The surface we are looking at belongs to a DUF7344 domain-containing protein. Helical stretches from near both ends of its chain form a largely hydrophobic patch, bordered by the N-terminal tail and by a cluster of charged residues. A helical minibinder of 66 residues covers it.

Here is the target: MVGTSTEFSTVLELCQDRHRRIVLAALAGEERSLTVRDLEHTIVKYNHHAPPEAVSEDESTRIRISLHHVHLPKLADLSLVDYDRERGLVEPTSRFDRLQPQLSAIIDADPGLDAPLVL

And here is the starting binder: SEFEVDLTFLRLYVAIDDDNDEGAEKALAELDTDEAYEFLDFMKEMVPKKMIKKAERVVDEFLARQ

Here is the predicted structure of the unmutated complex.
Amino acid sequence: MVGTSTEFSTVLELCQDRHRRIVLAALAGEERSLTVRDLEHTIVKYNHHAPPEAVSEDESTRIRISLHHVHLPKLADLSLVDYDRERGLVEPTSRFDRLQPQLSAIIDADPGLDAPLVL
Amino acid sequence: SEFEVDLTFLRLYVAIDDDNDEGAEKALAELDTDEAYEFLDFMKEMVPKKMIKKAERVVDEFLARQ
Repeated sequence: MVGTSTEFSTVLELCQDRHRRIVLAALAGEERSLTVRDLEHTIVKYNHHAPPEAVSEDESTRIRISLHHVHLPKLADLSLVDYDRERGLVEPTSRFDRLQPQLSAIIDADPGLDAPLVL
Repeated sequence: SEFEVDLTFLRLYVAIDDDNDEGAEKALAELDTDEAYEFLDFMKEMVPKKMIKKAERVVDEFLARQ
């Protein structure tokens, strides 16, 4: 009925950060469980268009901090992931799986995600 | 359907944010004029002001070519 459902509003808010769009795409893609390190490398690959070793240590640290303190807590608070901070493990939930149509729309529209995600 | 329009709005937002002109045009082609203006109304409620101006320009320029 109304296009302002909780799902639409949630995904619109989440997609306003480019690194977070890459995280969402990685979780939607290949594996049910990913590490924070996997996510960091994916962000470097698809946002910086570079291999992980080409990115400065300062930039890698900023990405890791944002994952641990901003993006993953936000997804966990929305019940979209189970985030094991101590082990650095991230697993999408059933709610995440139900957002696949919305997530696919984001992934299809983002040119930085045209190539298949390689983890 | 209203669900499909929501998906098109998400595609349009991301395309605009990423400067994906082809993606934005494809998404806008799926909307009628009323839906394009509804998208702008949603943007005014949900996103930062600089994105609103960008979205207005993209929508207005597309509609002018129709």

All the structures and outcomes that follow are computational predictions rather than measured results. The binder's first helix makes most of the contacts, with help from its third. We compare each variant with the reference, the best design up to that point, which at first is the starting binder.

Let's begin with E2→L, at the start of the binder's first helix, which is expected to give a much weaker binder. The glutamate hydrogen-bonds to the backbone of target M1, and a leucine side chain cannot do that. The variant has no reliable placement on the target, so blaming the lost bond is an inference.

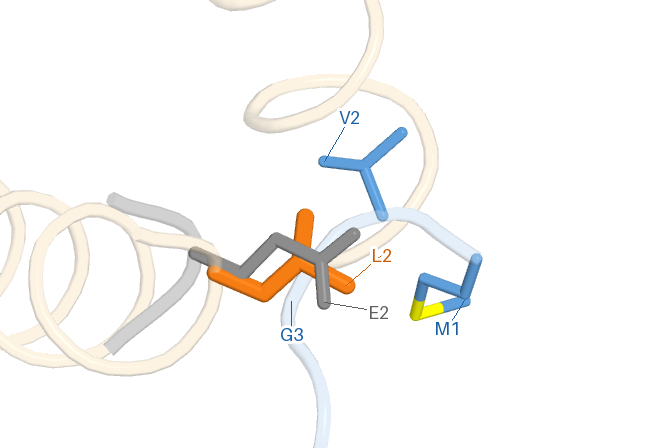
Binder E2→L beside target M1, V2 and G3, with the old side chain in gray, the new one in orange and target residues in blue. Each close-up shows one of several predicted models, with close polar atoms joined by dashes; a bond that most other predictions lack is treated as absent in the text.

Further along that helix, Y13→H is strongly disfavored by the calculation. The tyrosine lies against target L12, C15 and Q16, whereas with histidine the model finds no convincing complex. Histidine keeps a ring, but a smaller, more polar one, which may cover this patch poorly.

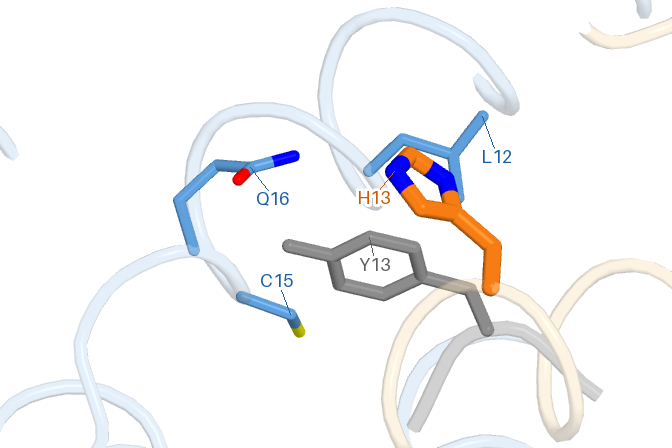
Binder Y13→H with target L12, C15 and Q16.

The charge reversal D6→K, also in the first helix, is predicted to weaken binding greatly. The aspartate rests against target F8, close to the N-terminal tail. We have no trustworthy contacts for lysine, but a long, positive side chain may be a poor partner for the backbone NH groups of that tail.

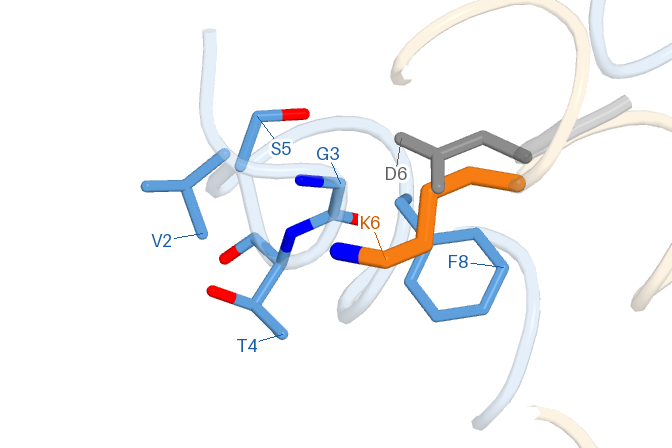
Binder D6→K, laid onto the earlier design's pose, with target V2, G3, T4, S5 and F8.

With V14→L, we again expect a much weaker binder. This first-helix valine sits among target C15, R21, I106, A109 and D110, where the two ends of the target chain meet. Leucine is longer and branches differently, so it may not fit, although its complex is too uncertain to show us.

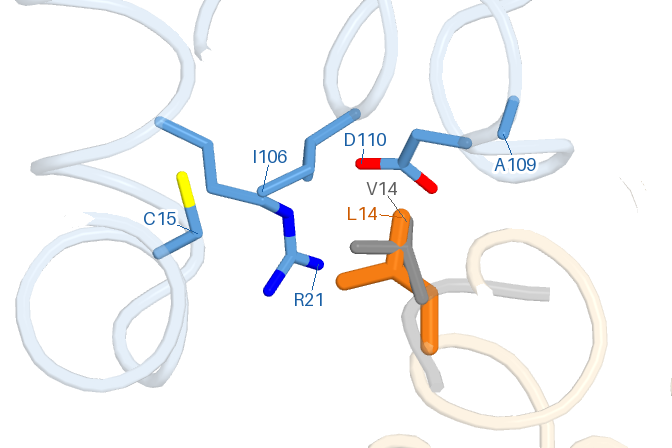
Binder V14→L among target C15, R21, I106, A109 and D110.

Back at the binder's second position, E2→R is disfavored by the calculation, though less severely than leucine. Again the model cannot place the binder with confidence. Neither an arginine nor a leucine side chain can accept a hydrogen bond as glutamate does, which could explain both results if that is what the backbone of target M1 needs.

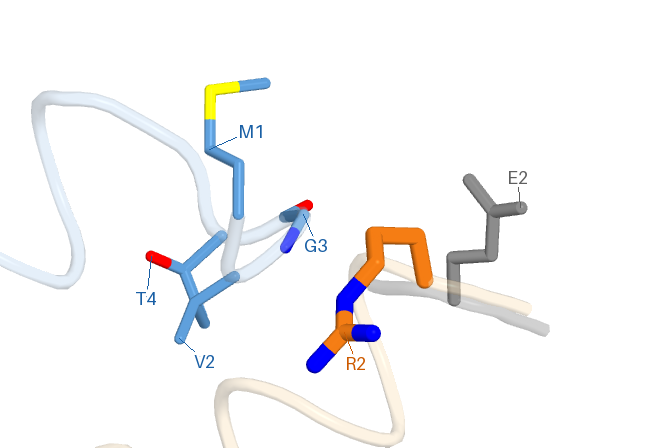
Binder E2→R beside target M1, V2, G3 and T4.

Now take D18→N, at the end of the first helix, which the calculation strongly favors. The aspartate forms salt bridges with target R18 and R21, but it also sits close to the negative charge of target D110. Asparagine gives up both bridges and settles against target D110 and P111, while binder V14 loses touch with target C15. The two side chains have nearly the same shape, so relief from repulsion plausibly outweighs the lost attraction. A salt bridge has to be judged together with its neighbors. This variant becomes the reference.

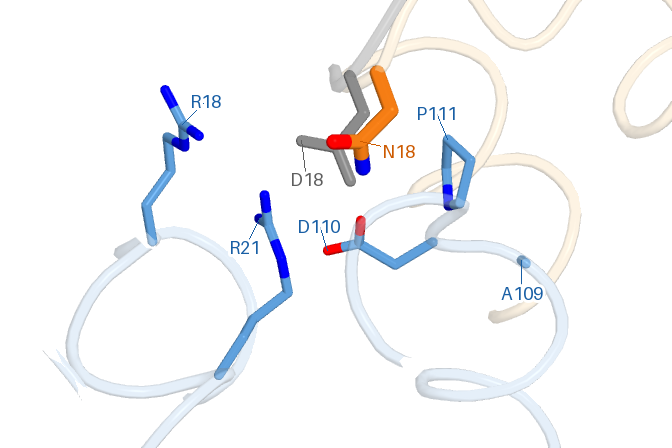
Binder D18→N with target R18, R21, D110 and P111.

Adding D6→E is expected to make a stronger binder. Glutamate keeps the contact with target F8, lies against G3, and hydrogen-bonds to the backbone of G3, T4 and S5 and to the S5 side chain. Elsewhere, binder N18 loses its contact with target D110. One extra methylene apparently brings the same charge within reach of the tail. We carry this forward, so the reference now contains D6→E/D18→N.

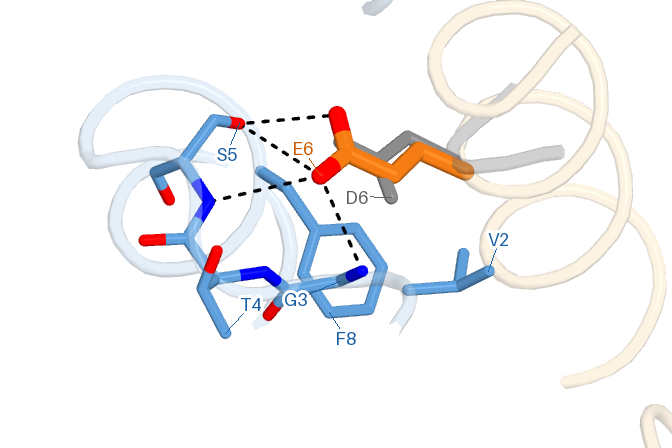
Binder D6→E with target G3, T4, S5 and F8.

In the third helix, M43→Q is heavily disfavored by the calculation. Methionine packs against target L12, which glutamine only grazes. New contacts appear elsewhere, including a hydrogen bond from binder N18 to target D110, but binder E6 loses its bonds to target S5, and binder V5 parts from target V2. A polar amide is probably a poor neighbor for the leucine, and the effect seems to spread across the interface.

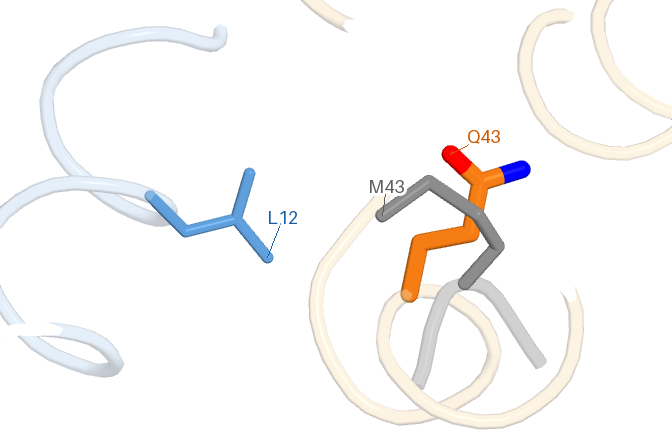
Binder M43→Q next to target L12.

The replacement F3→S leaves predicted binding essentially unchanged. Phenylalanine, early in the first helix, leans on target P101, while serine makes no lasting contact with the target. So even a large aromatic side chain at the interface may contribute little. With no clear gain, the reference keeps F3.

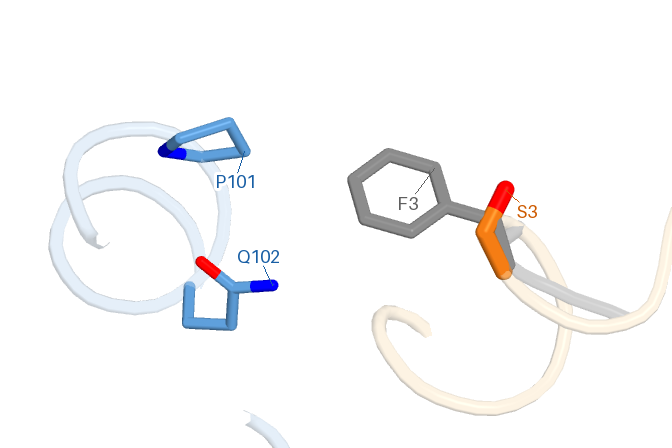
Binder F3→S near target P101 and Q102.

One helical turn along, the L7→Y variant is expected to be a far weaker binder. Leucine touches target P101 and Q102, and tyrosine reaches F8, V11, Q102 and I106. Binder L10 also picks up target I106, but binder F3 leaves target P101, binder V5 leaves target V2, and binder E6 loses its bond to the backbone of target S5. The bulky ring may make its contacts by pushing the helix out of position.

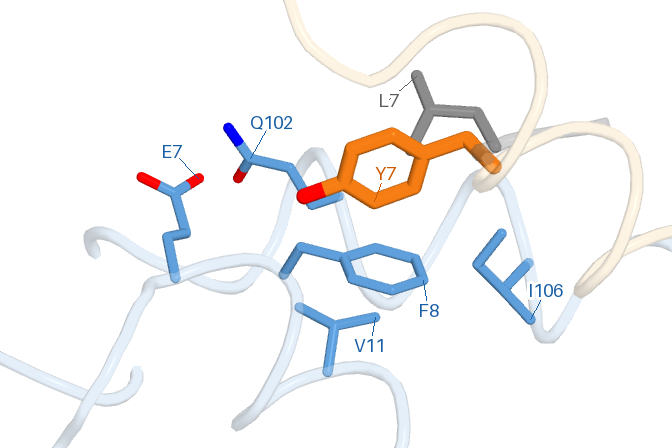
Binder L7→Y, with the old binder laid onto the new pose, among target F8, V11, Q102 and I106.

For Y13→L, predicted binding falls sharply. Leucine keeps target L12 but lets go of C15 and Q16. Binder M46 also loses target S9, while binder E2 gains a contact with target M1. Hydrophobic character alone seems insufficient here, and the tyrosine's reach probably matters.

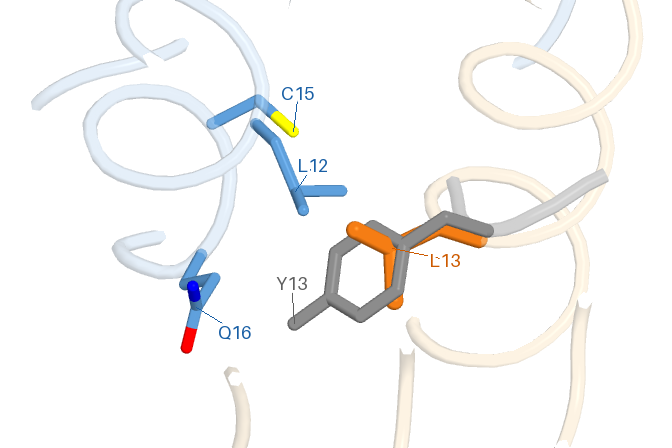
Binder Y13→L with target L12, C15 and Q16.

Removing a side chain with M43→G gives what we expect to be a weaker binder. Glycine has no stable contact with the target, although binder F42 now touches target L12, the methionine's former partner. Both replacements at this position point to the value of nonpolar packing against target L12. Glycine costs less than glutamine, perhaps because a gap is easier to tolerate than a misplaced polar group.

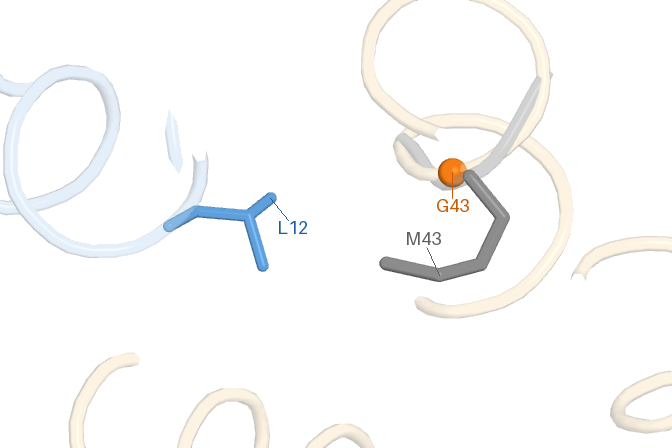
Binder M43→G next to target L12.

In the loop after the third helix, V47→H is disfavored by a wide margin in the calculation. Valine and histidine both touch target Q16. The difference appears next door, where binder M46 loses its backbone hydrogen bond to target Q16 and its contact with S9. The larger ring may disturb the way the end of this helix sits.

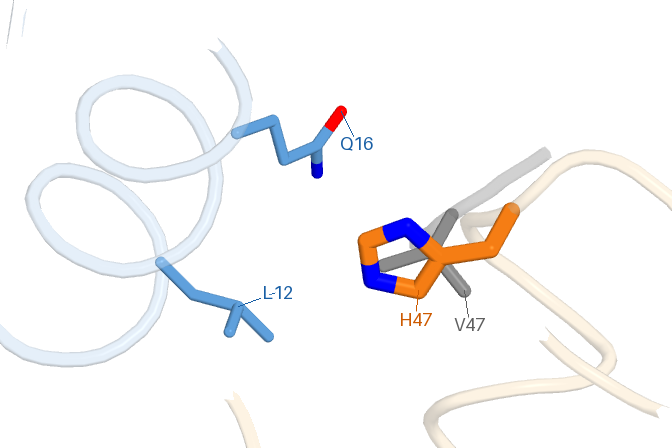
Binder V47→H near target L12 and Q16.

Returning to the first helix, D17→E is expected to produce a much weaker binder. Both acids form a salt bridge with target R21, and the only other change is a new contact between binder F42 and target L12. The contacts do not explain this result. Notice that the same lengthening is favored at binder position 6, so a conservative replacement needs testing at each site.

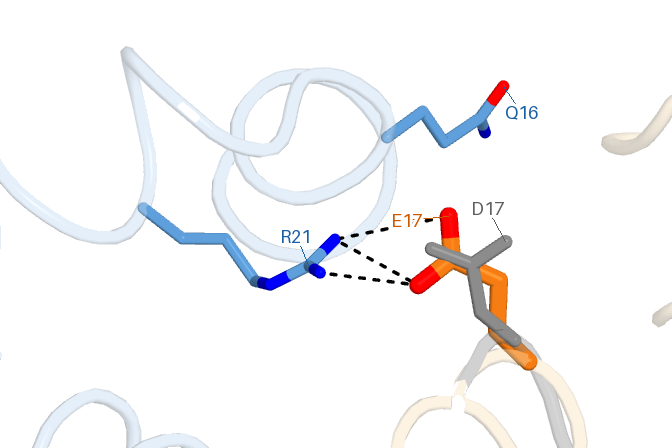
Binder D17→E with target Q16 and R21.

Next is Y13→V, which the calculation strongly disfavors. Valine holds on to target L12 and C15 but misses Q16. Other contacts shuffle along the helix: binder L7, for example, trades target P101 for A105, and binder E6 loses its bond to the backbone of target S5. Histidine, leucine and valine are all shorter than tyrosine, which suggests that this position needs to span the whole patch.

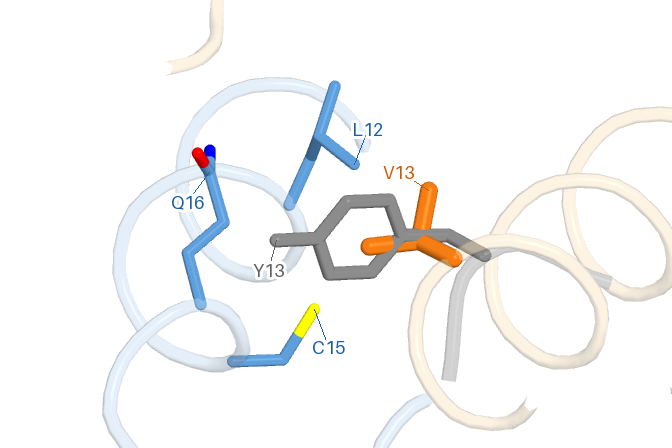
Binder Y13→V with target L12, C15 and Q16.

With F42→V, in the third helix, the design is expected to be a much stronger binder. Phenylalanine touches target V2, G3 and F8, and valine keeps only F8. Lost contacts do not by themselves explain a gain. One possibility is that the ring crowds the target's tail, which binder E6 also engages, and valine leaves it room. This variant becomes the reference.

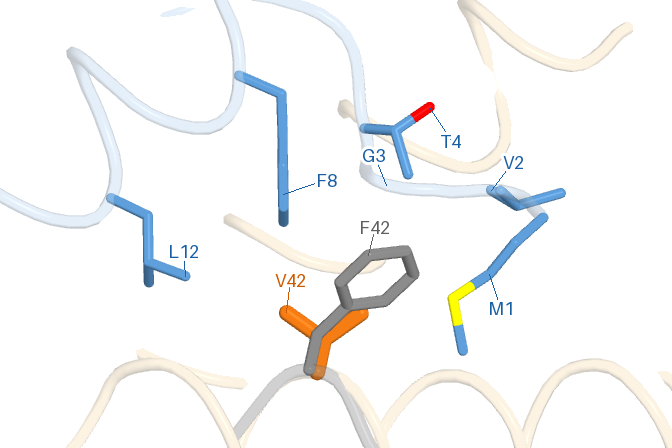
Binder F42→V with target V2, G3, F8 and L12.

That makes D6→E/D18→N/F42→V the best design overall. Its interface is modelled with confidence, and it is expected to be a much stronger binder than the starting design.

Here is its sequence: SEFEVELTFLRLYVAIDNDNDEGAEKALAELDTDEAYEFLDVMKEMVPKKMIKKAERVVDEFLARQ

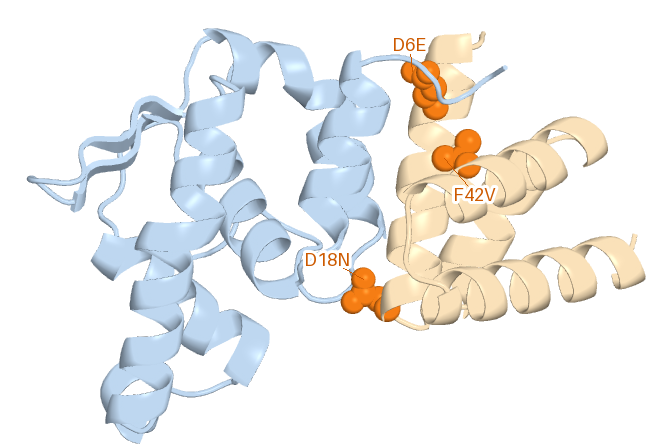
The whole final complex, with the target in pale blue, the binder in pale orange and the side chains that differ from the start as orange spheres.

So what does this target want? The predictions favor a closely fitted, largely hydrophobic center. Binder L7, F9 and L10 cover the region around target F8, V11, L12 and Q102, although F9 and L10 remain untested. Binder position 13 prefers a long aromatic side chain spanning target L12, C15 and Q16, and position 14 a compact valine. In and just after the third helix, the preference is for a small nonpolar residue at 42, methionine at 43 against target L12, and valine at 47, beside the backbone bond from binder M46 to target Q16.

At the edges, the predictions favor glutamate at binder position 6 to reach the backbone of the target's tail, aspartate at 17 to pair with target R21, and a neutral amide at 18 near target D110. Binder F3 can give way to serine. Glutamate at position 2 is preferred in the starting design, though it makes no lasting contact in the final one. What the calculations advise against is extra bulk at binder positions 7, 14, 42 and 47, a smaller side chain at 13, lost nonpolar packing at 43, a positive charge at 6, a longer acid at 17, and a negative charge beside target D110.